# Mutations in a nanobody designed against a STAS domain-containing protein

The target was a STAS domain-containing protein from Alphaproteobacteria.

Target sequence: MSVRLNGNVIVLEGPCRVEDAEPLLGWLQADGSRVVELTAVEHLHTAVVQVLMALRPGIRGTGNDAFVRDWIVPALTTPEPADTMTQEG

Starting nanobody, numbered sequentially rather than by an antibody scheme: EVQLLESGGGEVQPGGSLRLSCAASGFTVEYNLMSWYRQAPGKQREWVSIIVPFGLTAYAESVKGRFTISRDNAKNTLYLQMSSLRAEDTAVYYCARERRTPGGDYGPGRDFYWGQGTLVTVKP

Predicted starting complex, target first:
């Protein structure tokens, strides 16, 4: 309901709750070219935000919620410093 | 240096169980995106399971309910518990540390660390 796969696009709609985090993670990991559509998002549970922050997928839309639009989406689209979560061997 | 060493593979009958281990060095398993992949003869390598730093896990549909990813942070080791094994699970299994860039792609120059793999054979 709140998360669904539409071709190459994972659509998040309305209130995204804790139970949406696992399918989101699995779909993003199954195909790294998938993008996440936020246009219809009203709320993102912290677990969903954490998945998005960890995988940093391509994002479309900003949602209708000011917190998502003004804080979450910018955090997802900011380049991560090279020495934060990954190291080169 | 980053190293990943898989073990625990072997031959098993259908319906059997195996536990794969991946000993990591050069980085901390707990703080990284850790995955299992597999590659069957004549097939492309496919994703099996992932565990993220905050503990959420996910699985490919073909293994849901049969495989469990876990980690032991004190031993810096990743595990894959496999049960109800089927002939189609026959593959070389690889432990991986994921890298990512903003935008969801693994761009040029990104290091995607793999182990050497461990063979799991499910006899018909």
């Amino acid at each position: 309901m709140s998360v669904r796969l539409n071709g190459n696009v994972i659509v998040l709609e309305g209130p995204c709750r804790v139970e949406d985090a696992e399918p989101l993670l699995g779909w993003l990991q199954a195909d790294g070219s998938r993008v996440v559509e936020l246009t219809a998002v009203e709320h993102l549970h912290t677990a969903v935000v954490q998945v998005l922050m960890a995988l940093r997928p391509g994002i479309r839309g900003t949602g209708n919620d000011a917190f998502v639009r003004d804080w979450i989406v910018p955090a997802l689209t900011t380049p991560e410093p090279a020495d934060t979560m990954t190291q080169e061997g | 240096e980053v190293q990943l060493l898989e073990s625990g593979g072997g031959e098993v009958q259908p319906g059997g169980s195996l536990r794969l281990s991946c000993a990591a060095s050069g980085f901390t398993v707990e703080y990284n995106l850790m995955s299992w992949y597999r590659q069957a003869p004549g097939k492309q390598r496919e994703w099996v399971s992932i565990i993220v730093p905050f503990g959420l896990t996910a699985y490919a549909e073909s293994v849901k309910g049969r495989f469990t990813i876990s980690r032991d942070n004190a031993k810096n080791t990743l595990y894959l518990q496999m049960s109800s094994l089927r002939a189609e699970d026959t593959a070389v299994y690889y432990c991986a540390r994921e890298r990512r860039t903003p935008g969801g792609d693994y761009g040029p120059g990104r290091d995607f660390y793999w182990g050497q793999g461990t063979l799991v054979t499910v006899k018909p």

All structures and outcomes described here were computed by a model, and none was measured experimentally.

## Round 1: E98M/G104D

Both mutations lay in the binder's CDR3, where Glu98 hydrogen-bonded to target Gln29 and Gly104 grazed target Gly32, Arg56, Pro57 and Gly58. The variant was predicted to bind worse than the starting design, which remained the baseline. It could not be placed reliably on the target. Methionine cannot replace a carboxylate in hydrogen bonding, and aspartate is less flexible than glycine, so either mutation could have been responsible.

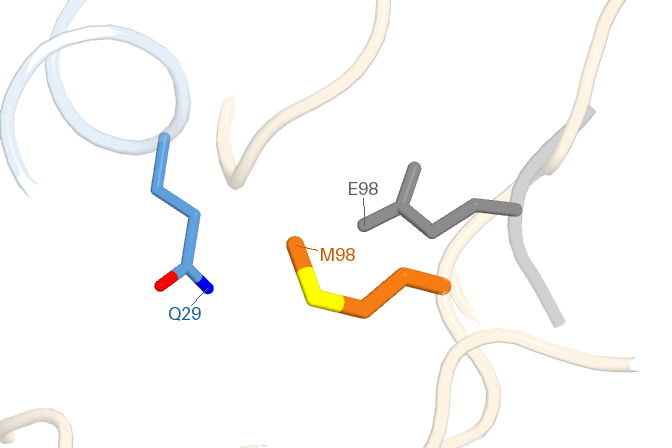
E98M beside target Gln29, with the old side chain in gray, the new one in orange and the target in blue. Only one of the repeated predictions is pictured each time, with dashes for its possible hydrogen bonds; the text counts only contacts that most of the models share.

## Round 2: D105N

Asp105 in CDR3 made only glancing contact with target Gly32 and Ser33. The predicted effect of asparagine was neutral, and the baseline was kept. Asn105 had no persistent partner, suggesting that the charge here mattered little.

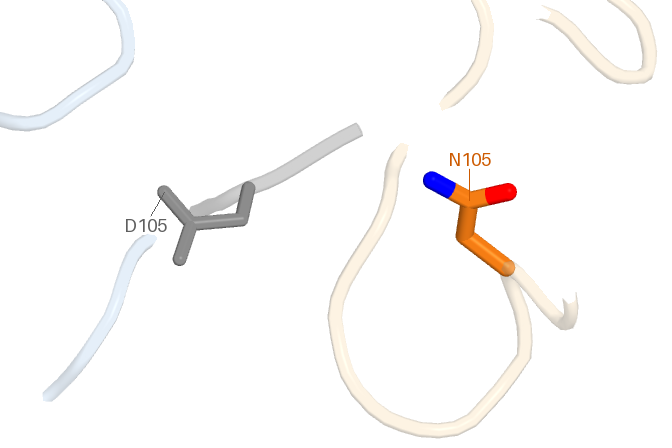
D105N, with the old binder superimposed on the new pose and no target residue near enough to draw.

## Round 3: L33F/Y113F

Leu33 in CDR1 rested against target Ala54 and Leu55, whereas Tyr113 in CDR3 had no stable target contact. Together the mutations were predicted to diminish binding and were discarded. No dependable binding geometry emerged. A rigid ring may have fitted poorly where leucine met the helix, although L33F was not tested alone.

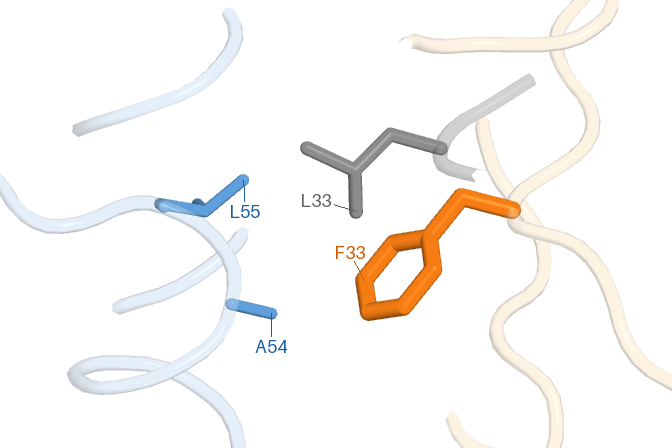
L33F with target Ala54 and Leu55.

## Round 4: G26N/N32M

In the binder's CDR1, Gly26 made no lasting contact and Asn32 only brushed target Met85. Predicted binding was essentially unchanged, so the baseline stood. Neither new residue engaged the target steadily, consistent with peripheral positions.

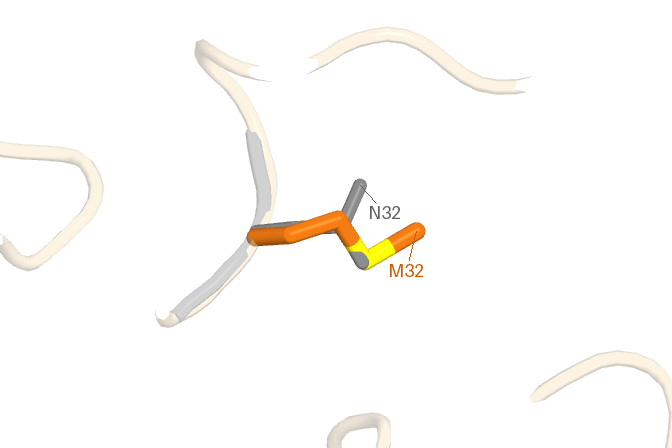
N32M, with the old binder overlaid on the new pose and no target residue within drawing range.

## Round 5: A58Y/P102Q

Ala58 in CDR2 lay against target Leu25, and Pro102 in CDR3 against target Pro79. The predicted effect was negative, and the pair was dropped. The model did not settle on a complex. Tyrosine may have crowded a space suited to a methyl group, or losing proline may have loosened CDR3.

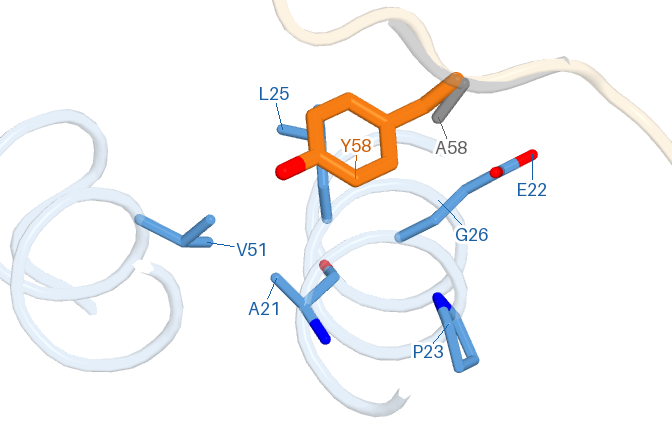
A58Y superimposed on the earlier pose, among target residues including Glu22, Leu25 and Gly26.

## Round 6: R100I

Arg100 in CDR3 contacted target Ala54 and Leu55, hydrogen-bonded to the Ala54 backbone and formed a salt bridge with target Glu80, but it also lay near the positive charge of target Arg56. With isoleucine, the nanobody was predicted to bind worse, and arginine was retained. The variant's placement was uncertain. Any relief from charge repulsion was probably outweighed by the loss of arginine's reach and polar interactions.

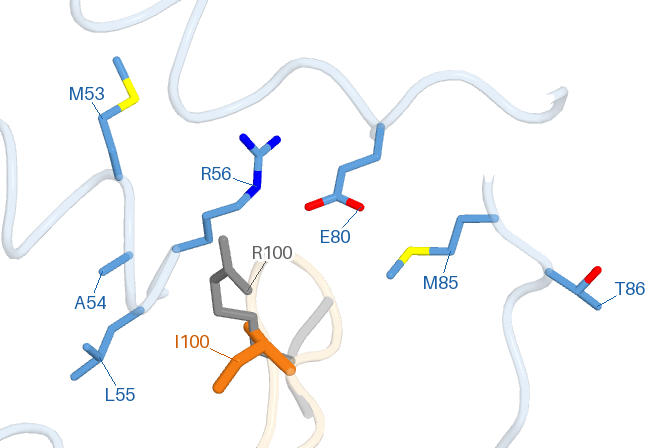
R100I with target residues including Ala54, Leu55, Arg56 and Glu80.

## Round 7: I50Q

Ile50 in CDR2 sat against target Leu25 and Gln29, a helical turn apart. Glutamine was predicted to diminish binding and was not adopted. No new contacts could be assigned with confidence. Burying an amide against leucine costs hydrogen bonds to water, which plausibly made it a poor substitute for a hydrocarbon side chain.

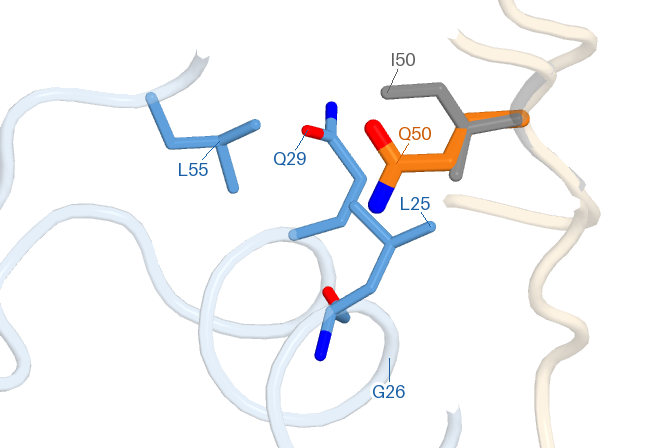
I50Q overlaid on the earlier pose, with target Leu25, Gly26, Gln29 and Leu55.

## Round 8: F54T/R100E

Phe54 in CDR2 covered target Gln50 and Val51, while binder Arg100 engaged target Ala54, Leu55 and Glu80. The double mutant was predicted to bind worse, leaving the baseline in place. Its orientation on the target was unresolved. Glutamate might have attracted target Arg56 but would have repelled Glu80, and threonine offered much less nonpolar surface than phenylalanine. These possible costs could not be separated.

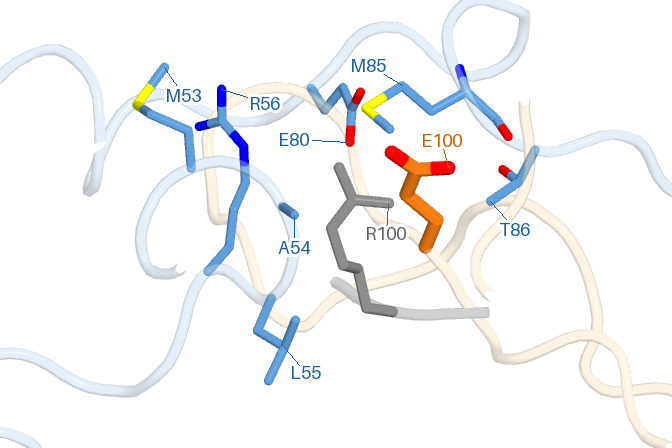
R100E placed on the earlier pose, with target residues including Ala54, Leu55, Arg56 and Glu80.

## Round 9: F54L

Binder Phe54, the partner of target Gln50 and Val51, was next mutated alone. Leucine had a negative predicted effect and was set aside. The variant lacked a well-defined pose. Because leucine is also nonpolar, the position appeared to need the size or flat face of the ring as well as its hydrophobicity.

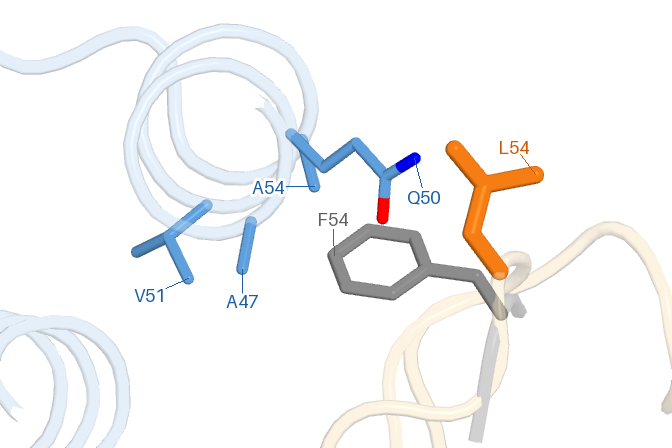
F54L with target Ala47, Gln50, Val51 and Ala54.

## Round 10: V52A

Val52 in CDR2 pressed against target Leu25. Trimming it to alanine was predicted to diminish binding, so valine stayed. The modelled complex was unreliable, but the shorter side chain probably left a gap in the nonpolar cluster that binder Ile50, Val52, Leu56 and Ala58 formed around that leucine.

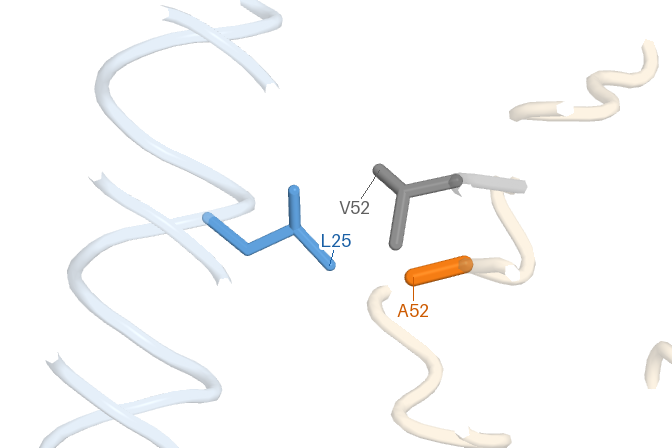
V52A beside target Leu25.

## Round 11: R100Y

Tyrosine replaced binder Arg100, which lay along target Ala54 and Leu55 and paired with target Glu80. The predicted effect was negative, and the baseline did not change. No convincing pose was found. Tyrosine is large and can donate a hydrogen bond, so the result suggested that arginine's charge, flexibility or particular bonding geometry was needed.

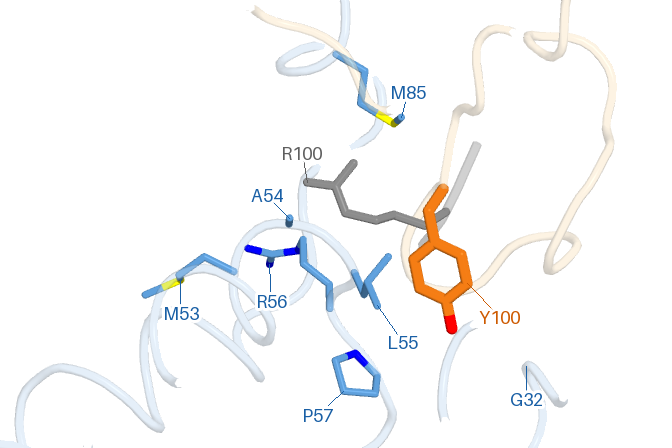
R100Y with target residues including Ala54, Leu55, Arg56 and Pro57.

## Round 12: R99V

Arg99 in CDR3 leaned on target Thr86 and hydrogen-bonded to the backbone of target Gln87, near the C terminus. The valine variant was predicted to bind far better and became the baseline.

Val99 itself only grazed target Thr84, but the pose shifted. Binder Ser35 gained a hydrogen bond to target Gln29, binder Arg100 gained one to the backbone of target Leu55, and binder Pro108 came against target Arg56. The benefit therefore seemed indirect. A short, β-branched residue may have reshaped CDR3, or released it from the target's tail, allowing other residues to seat better.

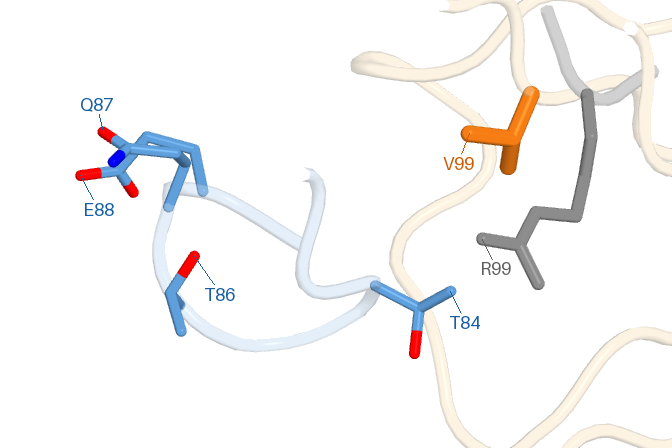
R99V with target Thr84, Thr86, Gln87 and Glu88.

## Round 13: L56R

Leu56 in the binder's CDR2 nestled against target Ala21, Glu22 and Leu25. Relative to the new baseline, the predicted effect was strongly negative, and leucine was kept. The variant could not be positioned with confidence. Although Glu22 offered a potential salt bridge, a long, charged side chain was probably ill suited to this otherwise nonpolar patch.

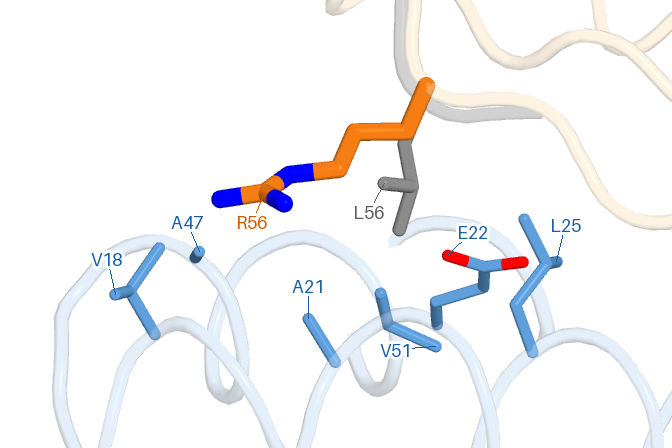
L56R superimposed on the earlier pose, with target residues including Ala21, Glu22 and Leu25.

## Round 14: Y31K

Tyr31 in CDR1 had no consistent partner on the target. Lysine left predicted binding about the same and was not carried forward. Lys31 reached target Thr86 and Gly89, while the hydrogen bond between binder Ser35 and target Gln29 disappeared. The gain and loss may have cancelled, or both may have been minor.

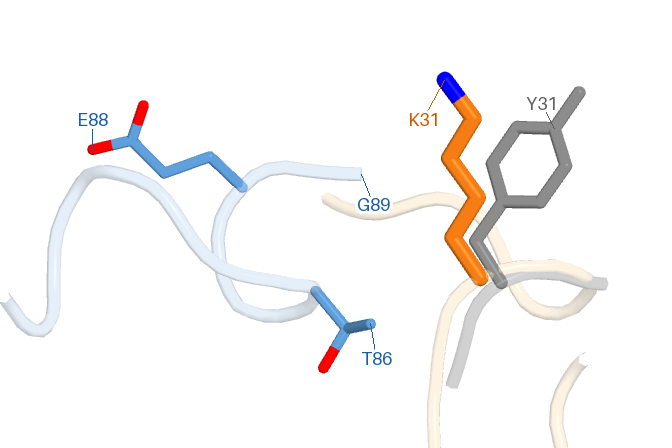
Y31K with target Thr86, Glu88 and Gly89.

## Round 15: R100W/G104I

In this baseline, binder Arg100 hydrogen-bonded to target Gln29 and to the backbone of target Leu55, against which it also lay. Binder Gly104 made no sustained contact. The pair was predicted to diminish binding sharply and was rejected. No trustworthy pose remained. Tryptophan probably could not reproduce arginine's polar bridge, in keeping with the earlier replacements, though isoleucine at 104 may also have strained the loop.

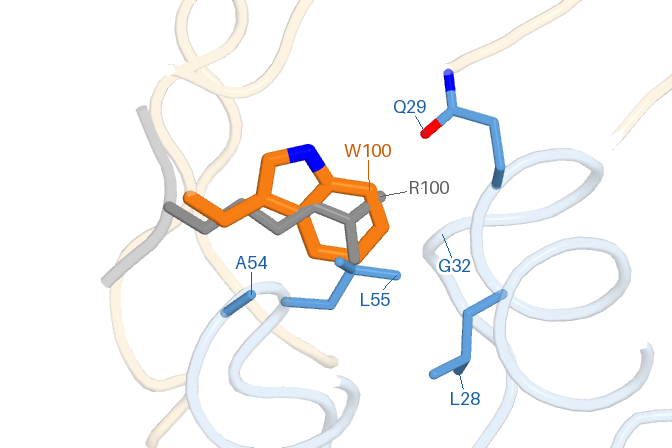
R100W with target Leu28, Gln29, Gly32, Ala54 and Leu55.

## Round 16: P108A/R110K

In CDR3, Pro108 rested on target Arg56 and Pro57, and Arg110 on target Gly32. These mutations were predicted to boost binding, and both joined R99V in the baseline.

In a shifted pose, Ala108 stayed against target Arg56 and formed a backbone-to-backbone hydrogen bond with it, while Lys110 bonded to the backbone of target Gly32. Binder Ser35 and Tyr37 lost their hydrogen bonds to target Gln29. Unlike proline, alanine has a backbone NH to donate, which may have favored pairing with the target loop, but neither mutation was tested alone.

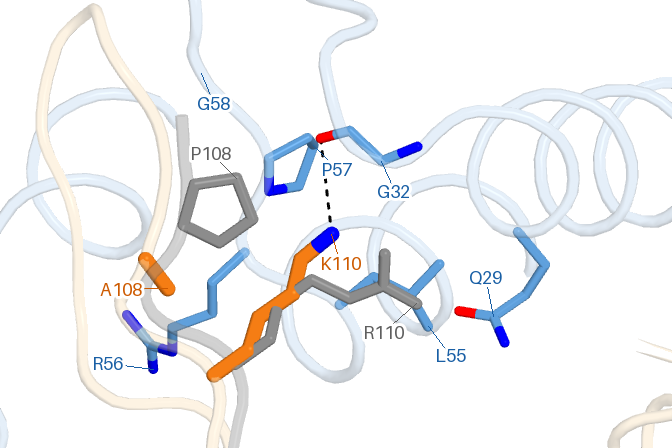
P108A/R110K with target residues including Gly32, Arg56 and Pro57.

## Round 17: N32H/K110R

Binder Asn32 in CDR1 now had no stable contact, and binder Lys110, here returned to arginine, had bonded to the backbone of target Gly32. The predicted effect was positive, giving a new baseline with N32H/R99V/P108A.

The pose moved again, yet His32 found no steady partner and Arg110 only skimmed target Leu28, Gln29 and Gly32. The contacts did not explain the gain, and neither mutation could be credited individually. Lysine at 110 was evidently dispensable in this background.

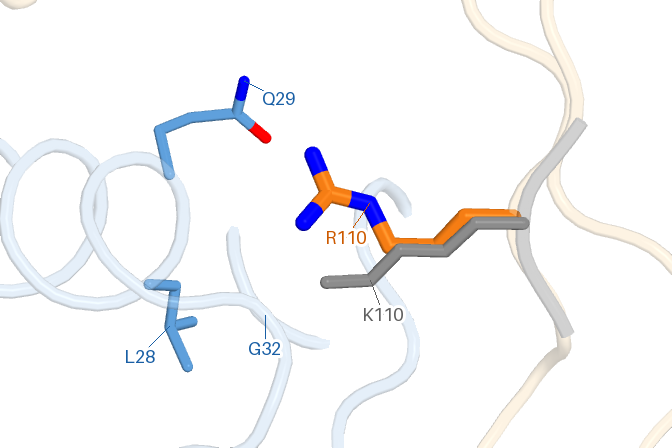
K110R with target Leu28, Gln29 and Gly32.

## Round 18: R97E/Y113M

Arg97 and Tyr113, at opposite ends of CDR3, both lay against target Met85 in the baseline. The variant was predicted to bind far worse and was discarded.

Neither Glu97 nor Met113 kept a regular target contact. The pose shifted and binder Leu33 parted from target Ala54, although binder Tyr37 regained its hydrogen bond to target Gln29. The packing around Met85 may have helped orient the nanobody, and the charge reversal at 97 may also have disturbed CDR3.

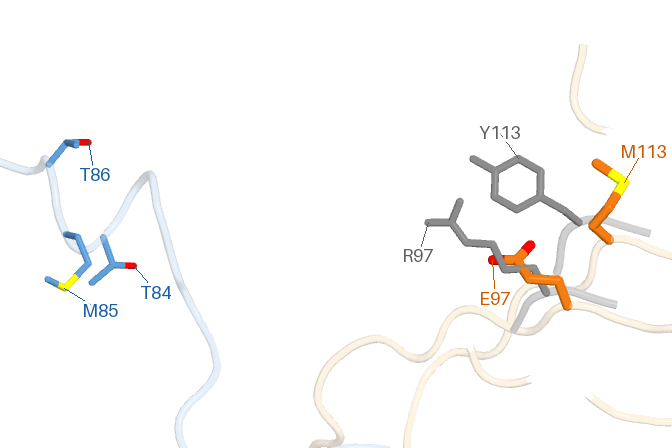
R97E/Y113M with target Thr84, Met85 and Thr86.

## Round 19: L33Y/T101H

Leu33 in CDR1 still met target Ala54 and Leu55, while Thr101 in CDR3 had no persistent contact. A large negative effect was predicted, and the baseline was retained. The binding mode was left undefined. As in round 3, an aromatic ring at 33 may have been too bulky, but on both occasions a second mutation clouded the attribution.

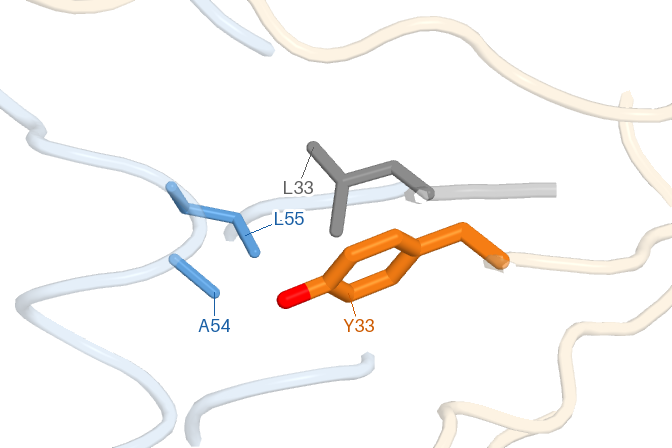
L33Y with target Ala54 and Leu55.

## The N32H/R99V/P108A design

The best design was the baseline from round 17. It was predicted to bind far better than the starting nanobody, and its interface was modelled with confidence.

Final sequence: EVQLLESGGGEVQPGGSLRLSCAASGFTVEYHLMSWYRQAPGKQREWVSIIVPFGLTAYAESVKGRFTISRDNAKNTLYLQMSSLRAEDTAVYYCAREVRTPGGDYGAGRDFYWGQGTLVTVKP

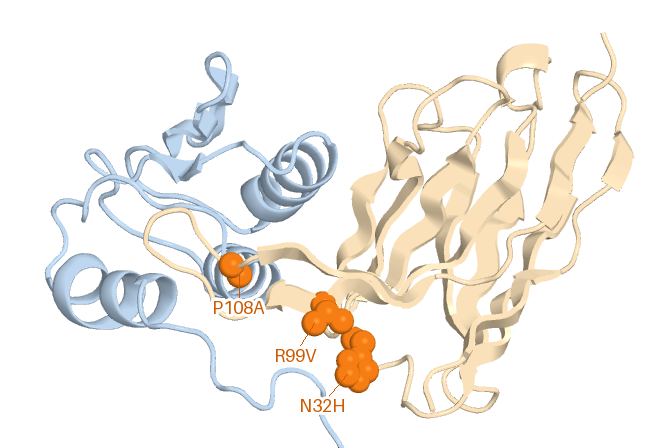
The whole final complex, with the target in pale blue, the binder in pale orange and the side chains that differ from the start as orange spheres.

The predictions favored a closely fitted nonpolar surface against the target's helices. Binder Ile50, Val52, Leu56 and Ala58 surrounded target Leu25, and Phe54 covered target Gln50 and Val51. Single mutations supported aliphatic side chains at 50 and 56, more bulk than alanine at 52 and an aromatic ring at 54. Paired mutations argued more tentatively for a small residue at 58 and leucine at 33. Framework Trp47 lay over target Gly26, Gln29 and Ala30 but was never varied.

In CDR3, the predictions favored arginine at 100, linking target Gln29 to the Leu55 backbone, and valine over arginine at 99. The preferred design also kept Glu98 bonded to target Gln29 and had Arg97 and Tyr113 against target Met85. Its Ala108 and Tyr106 paired through their backbones with target Arg56 and Gly58, respectively, suggesting that position 108 should have a free backbone NH.

Extra contacts at the target's extreme C terminus and framework hydrogen bonds to target Gln29 were poor guides to predicted binding. The predictions weighed most clearly against placing polar or charged residues in the cluster around target Leu25, shrinking binder Val52 or Phe54, and replacing binder Arg100.